# Designing a minibinder for a halobacterial output domain

The target is a halobacterial output domain-containing protein from Halorussus.

Target sequence: MAITTPPREPDSMPVAERHHPPAASEPLSRTVFAALAGAEGVEPTDLDFELYDYLDPEALDALYRHSSSDEGWSVTFAVRDYEVSVESNGRVAVYEIG

Starting binder: SRAEWRAETLRLRDGGRSATLPYRIRPPEDPDLSPAEVEARVARARARPVAFAAALLRQASSPERIRRFRFRGDGVEMEMELRLQ

Predicted complex (target, then binder):
Amino acid sequence: MAITTPPREPDSMPVAERHHPPAASEPLSRTVFAALAGAEGVEPTDLDFELYDYLDPEALDALYRHSSSDEGWSVTFAVRDYEVSVESNGRVAVYEIG
Amino acid sequence: SRAEWRAETLRLRDGGRSATLPYRIRPPEDPDLSPAEVEARVARARARPVAFAAALLRQASSPERIRRFRFRGDGVEMEMELRLQ
């Protein structure tokens, strides 16, 4: 198992990808939720789990809101059978685990 | 000649729960910075991932495993792995 592989080029393509616009009025966590709905092939209102059960959306939104122009960050975390990647530039990508 | 990674551990407690958060951090490689300036940048860069991890710990109902965080700012690089029990 290769645990040091950079996330820039994973072995599989994402099953869903969204880009959070810098001028968006909506929080970043809303874009994460939309990406997960895309991965499930459903509308956000039909998603059968809550993001809150896996990640505090307020904490993610605060991390993004308080980023300065000099900061680069990425976070990867598991949600059910997915791995979600969120980058400070607003990229949100959802991958199947496996 | 490159700055070495420092392995550090943060202990967080919230409402009877606790977590140990291993992470590593690499200071800036700017030779014009004094040691005090280096440490100030490290402290600032650390604050956000620690606050994020603390917020996740307060969410006691989360069963997920979070695999890794990477942060970069002020010439500082930081990586941590967070597991929620």

Every structure and binding outcome here is a computed prediction, with no experimental measurement behind it.

## The binder's third strand and helix

Q: Binder Gly73, in the third strand, only grazes target Asp70 and Glu71. What is G73M likely to do to binding?

A: Likely nothing, so the starting design remains the incumbent, the best so far. The binder repositions and methionine reaches target Glu71 and Trp73, apparently for little gain.

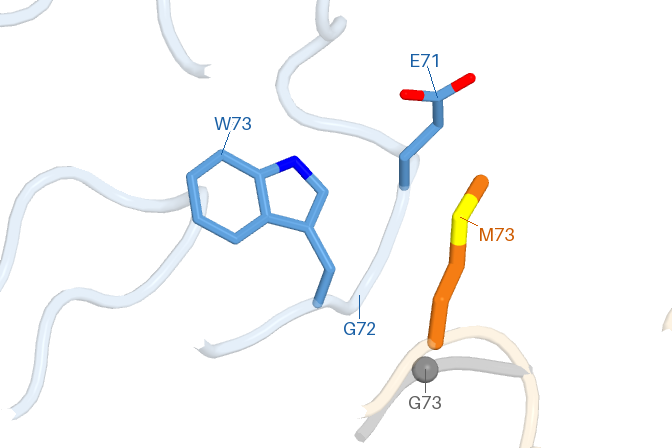
G73M near target Glu71 and Trp73, with the old binder overlaid on the new pose, the old side chain gray, the new one orange and target residues blue. Dashes in these pictures mark polar contacts in a single prediction; some don't hold up in repeat predictions, and the text doesn't count them.

Q: Binder Phe71, in the same strand, rests against target Leu63. Does F71I bring stronger predicted binding?

A: No, predicted binding weakens. The variant cannot be placed reliably, so any explanation is tentative, but isoleucine may lack the ring's reach.

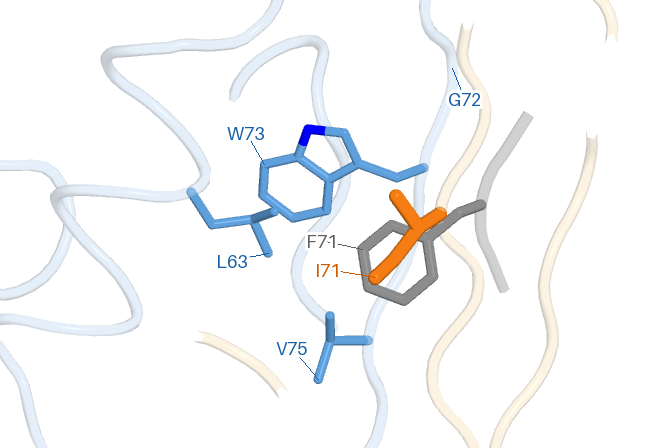
F71I overlaid on the earlier pose, near target Leu63, Trp73 and Val75.

Q: Arg48, on the binder's helix, lies against target Leu63 and His66, hydrogen-bonds to the His66 backbone and forms a salt bridge with Glu71. Hypothetically, would R48L make binding worse or better?

A: Neither, by prediction. The binder settles differently, with leucine against target Leu63 and Trp73. Hydrophobic contact may offset the lost polar bonds.

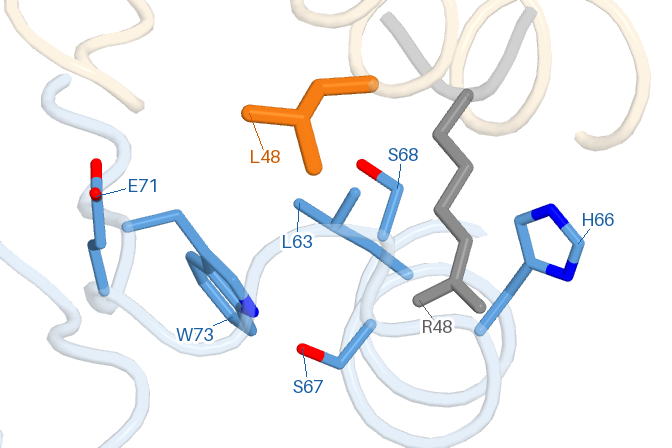
R48L beside target Leu63, His66, Glu71 and Trp73.

Q: Binder Arg67 and Arg68 both form backbone hydrogen bonds with target Thr76, and Arg67 also pairs with target Glu83. Does R67V+R68Y do anything to binding?

A: Yes, it greatly strengthens predicted binding, and this becomes the incumbent. In an adjusted pose, Val67 meets target Leu55 and Phe77, while Tyr68 keeps the Thr76 backbone bond. Both residues favor strands, and valine plausibly suits those oily neighbors, but their separate effects are unresolved here.

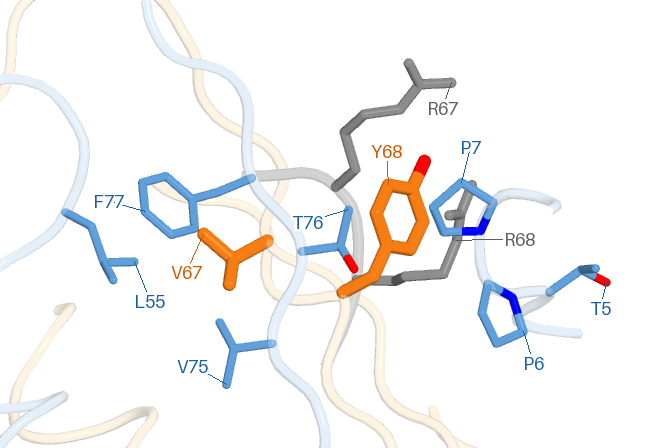
R67V+R68Y with target Pro7, Leu55, Thr76 and Phe77.

Q: Binder Arg65 now hydrogen-bonds to the backbone of target Asp53 and leans on Tyr54. Is R65K a predicted upgrade?

A: No, more of a sidegrade, and the incumbent stays. Lysine keeps both interactions, probably because it is also long and positively charged.

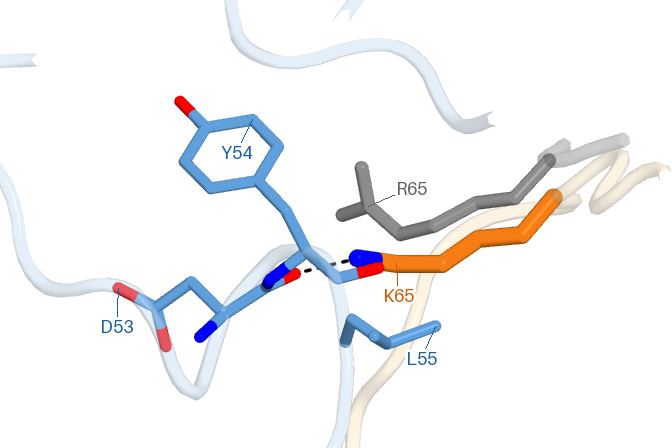
R65K beside target Asp53 and Tyr54.

## Around the target's helix and strand

Q: Phe52, on the binder's helix, nestles against target Ala59, Leu63 and Val75. What is F52Y likely to do to binding?

A: Likely diminish it. Tyrosine touches target Ala59 and Leu60 but leaves Leu63 and Val75, and binder Val67 loses target Leu55. The hydroxyl may fit poorly in this nonpolar patch.

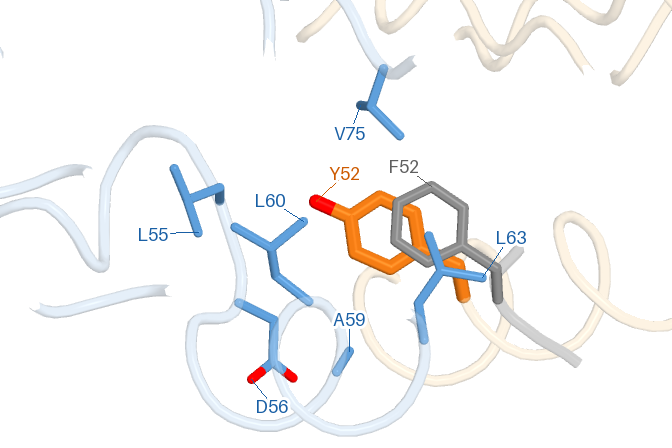
F52Y among target Ala59, Leu60, Leu63 and Val75.

Q: Binder Gly73 skims target Asp70 and Glu71, while Glu79, in the binder's fourth strand, skims target Thr4 and Pro6. Does G73F+E79A bring stronger predicted binding?

A: No, predicted binding weakens sharply. Phe73 meets target Glu71 and Ala79 meets Pro6, but binder Arg48 loses target His66 and binder Phe69 loses target Trp73. Methionine was tolerated at 73 earlier, so bulk alone is a doubtful explanation, and either substitution could be responsible.

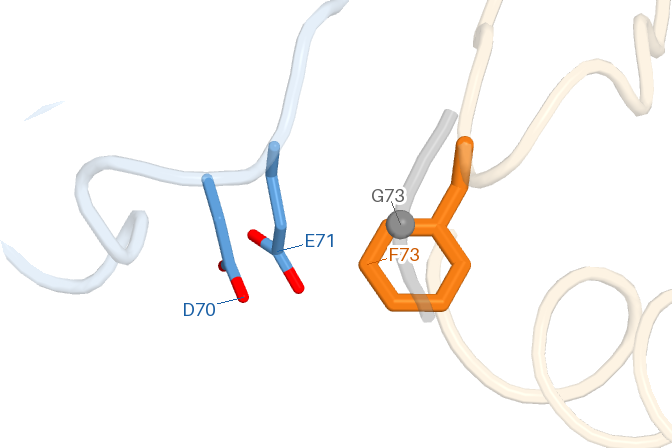
G73F beside target Asp70 and Glu71.

Q: Tyr23, in the binder's second strand, brushes target Thr4, and binder Phe69 sits against target Leu63, Trp73 and Val75. Hypothetically, would Y23F+F69H make binding worse or better?

A: Much worse, by prediction, and no dependable pose emerges. Polar histidine may suit that hydrophobic cluster badly, though Y23F could contribute.

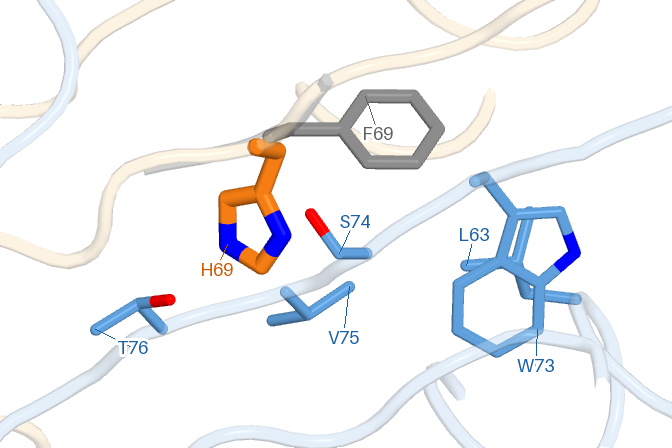
F69H overlaid on the earlier pose, near target Leu63, Trp73 and Val75.

Q: Does F52M, replacing the binder ring that contacts target Ala59, Leu63 and Val75, do anything to binding?

A: Yes, it weakens predicted binding. Methionine retains only Leu63, and binder Phe71 loses target Trp73. Together with the tyrosine result, this suggests the site prefers a wholly nonpolar ring.

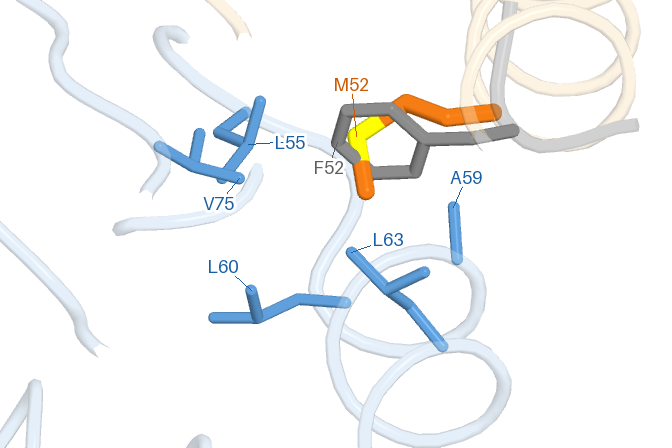
F52M among target Ala59, Leu63 and Val75.

## The target's N-terminal tail and the paired strands

Q: Binder Thr9 has no lasting target contact, and binder Arg72 shares a backbone hydrogen bond with target Gly72. Is T9E+R72K a predicted upgrade?

A: No, a sidegrade, and it is not kept. Glu9 still has no regular partner, and Lys72 preserves a bond that needs no particular side chain. New contacts elsewhere with target Ile3 and Thr4 seem to add little.

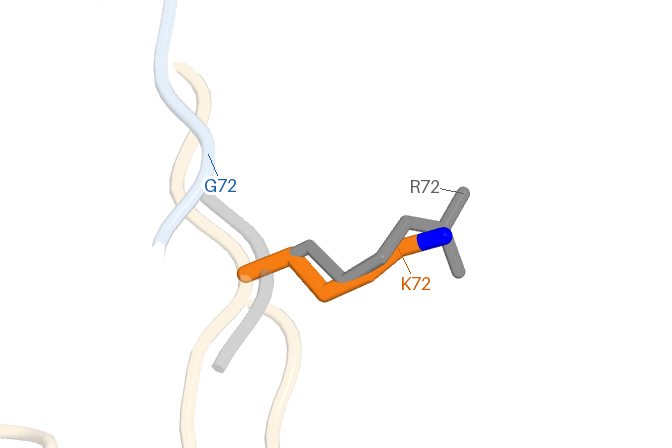
R72K beside target Gly72.

Q: Ala7, in the binder's first strand, touches target Met1. What is A7I likely to do to binding?

A: Likely enhance it, and the variant becomes the incumbent. Ile7 contacts target Ile3 instead, perhaps giving the tail a larger hydrophobic surface to settle on.

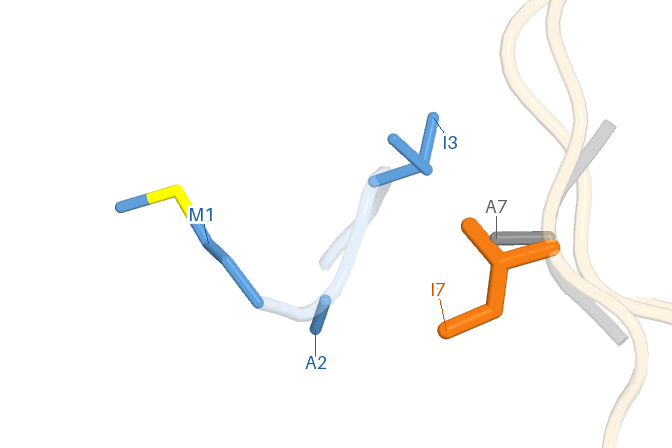
A7I near target Met1, Ala2 and Ile3.

Q: Binder Asp32, in a loop, makes no consistent target contact, while binder Tyr68 lies against target Pro7 and bonds to the Thr76 backbone. Does D32A+Y68R bring stronger predicted binding?

A: No, predicted binding falls steeply. Ala32 stays uninvolved, and Arg68 keeps the backbone bond but gives up Pro7. Binder Val67 also loses target Phe77, making position 68 the likelier cause.

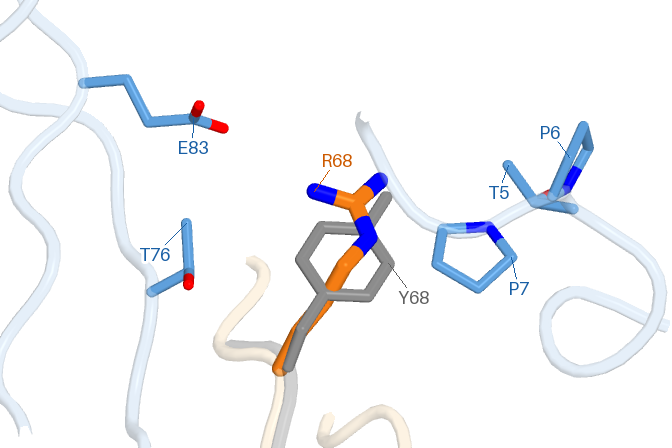
Y68R near target Pro7, Thr76 and Glu83.

Q: Hypothetically, would Y68R alone, replacing the binder ring against target Pro7, make binding worse or better?

A: Much worse, in the prediction. The Pro7 contact disappears again, as does binder Val67's contact with target Phe77. This isolates tyrosine's value: aromatic rings stack well on proline, and this one may also steady its neighbor.

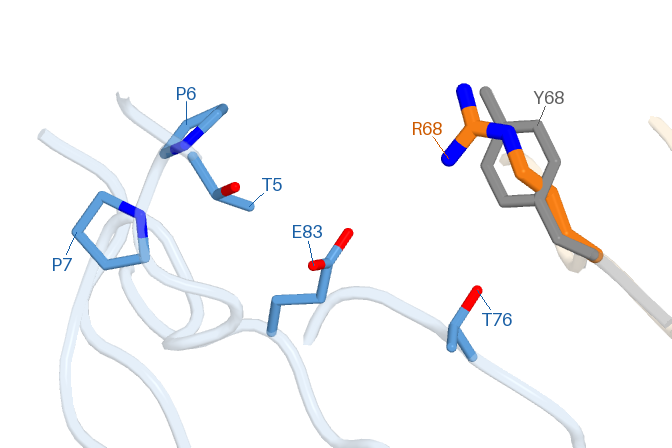
Y68R alone, with target Thr5, Pro7 and Thr76.

Q: Binder Tyr68 contacts target Pro7 and Thr76, and binder Phe71 now leans on target Glu71. Does Y68V+F71N do anything to binding?

A: Yes, it greatly weakens predicted binding. Val68 holds the Thr76 backbone bond without reaching Pro7, and Asn71 touches target Trp73 instead of Glu71. Losing either ring could matter, since each was costly to replace alone.

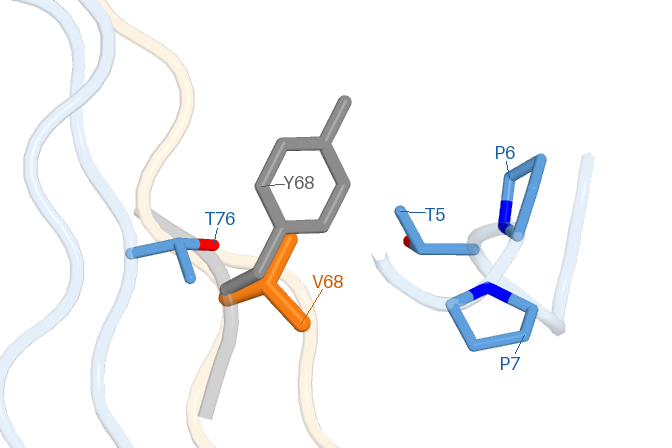
Y68V near target Pro7 and Thr76.

Q: Binder Arg70 bonds to the backbones of target Pro7 and Ser74 and forms a salt bridge with target Glu9, while binder Glu79 touches target Pro6. Is R70K+E79Q a predicted upgrade?

A: Yes, an upgrade, and the new incumbent. Lys70 keeps only the Ser74 bond, Gln79 meets target Thr4, and binder Arg24 gains target Ile3. Shedding a negative charge may help against this acidic target, but neither substitution is tested alone.

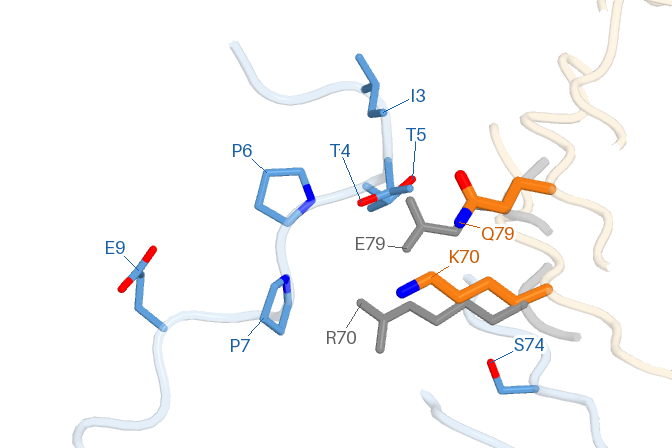
R70K+E79Q with target Thr4, Pro6, Pro7, Glu9 and Ser74.

## Along the third strand and beside the target's helix

Q: Binder Ile66 only brushes target Thr76 and Phe77. What is I66H likely to do to binding?

A: Likely diminish it. Histidine just grazes the same residues and target Ala78, so the contacts do not explain the decline.

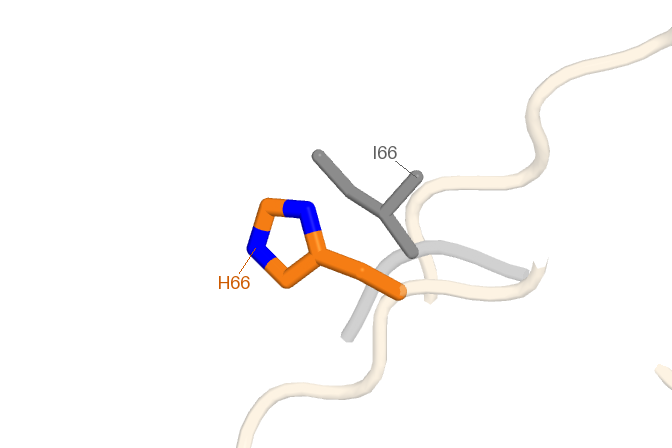
I66H, with no target residue near enough to draw.

Q: Binder Tyr68 now rests on target Thr5 and bonds to the Thr76 backbone, while binder Phe69 contacts target Leu63, Trp73 and Val75. Does Y68T+F69I bring stronger predicted binding?

A: No, predicted binding weakens. Thr68 retains only the backbone bond, and Ile69 scarcely reaches target Ser74 and Val75. Both replacements probably cover too little surface, though their shares are unknown.

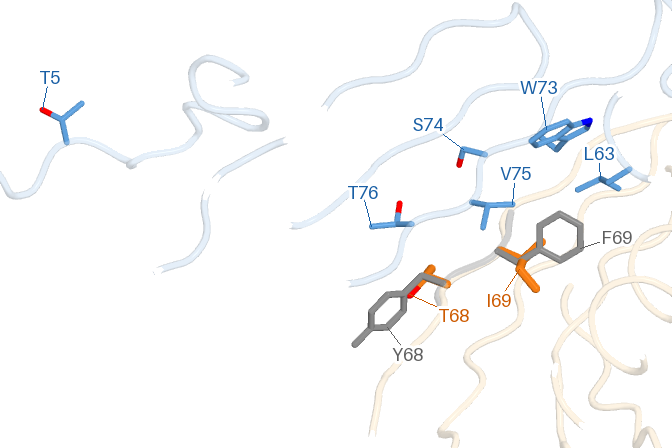
Y68T+F69I with target Thr5, Leu63, Trp73, Val75 and Thr76.

Q: Binder Gly16, in a loop, has no stable target contact, while binder Arg48 bonds to target Leu63's backbone, touches His66 and pairs with Glu71. Hypothetically, would G16R+R48I make binding worse or better?

A: Worse, by prediction. Arg16 finds no steady partner, and Ile48 makes only glancing contacts. Unlike leucine earlier, isoleucine seems to offer nothing for the lost polar bonds, although replacing the loop glycine could also hurt.

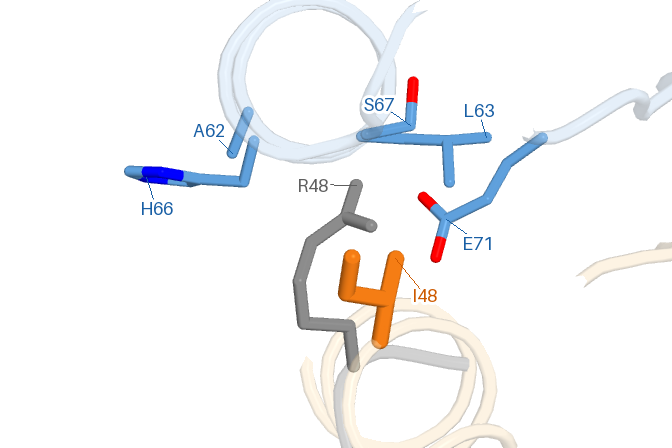
R48I near target Leu63, His66 and Glu71.

## What this target wants

The best design carries A7I+R67V+R68Y+R70K+E79Q. It is predicted to bind far better than the start, with a confidently modelled interface.

Final binder: SRAEWRIETLRLRDGGRSATLPYRIRPPEDPDLSPAEVEARVARARARPVAFAAALLRQASSPERIVYFKFRGDGVEMQMELRLQ

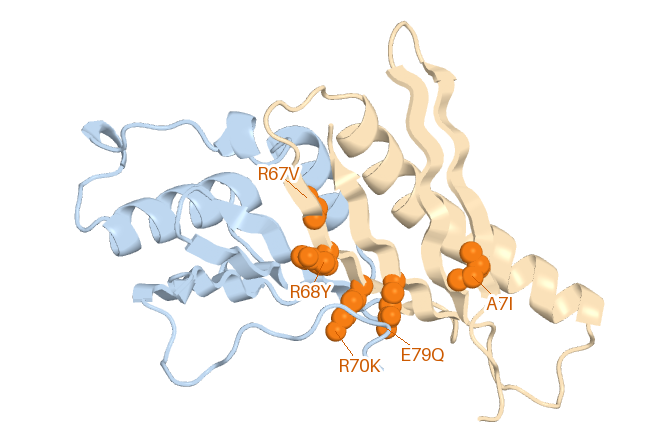
The whole final complex, with the target pale blue, the binder pale orange and the substituted side chains as orange spheres.

The predictions favor a binder strand that pairs, through positions 68, 70 and 72, with the backbone of target Thr76, Ser74 and Gly72. Around it they favor hydrophobic side chains: binder Phe52 and Phe69 against target Leu63 and Val75, Phe71 beside target Trp73, and Val67 against target Leu55 and Phe77.

Toward the target's tail, they favor an aromatic ring at binder position 68, isoleucine at 7, and Lys70 together with Gln79. Ile7's contact with the tail does not persist in the final model, so its role is less certain. At the margins, binder 65 accepts arginine or lysine against target Tyr54, and Arg48 pairs with target Glu71, although leucine there is comparable in the starting design.

The predictions argue against arginine at 68, histidine at 66, and trading the interface's phenylalanines for smaller or more polar residues.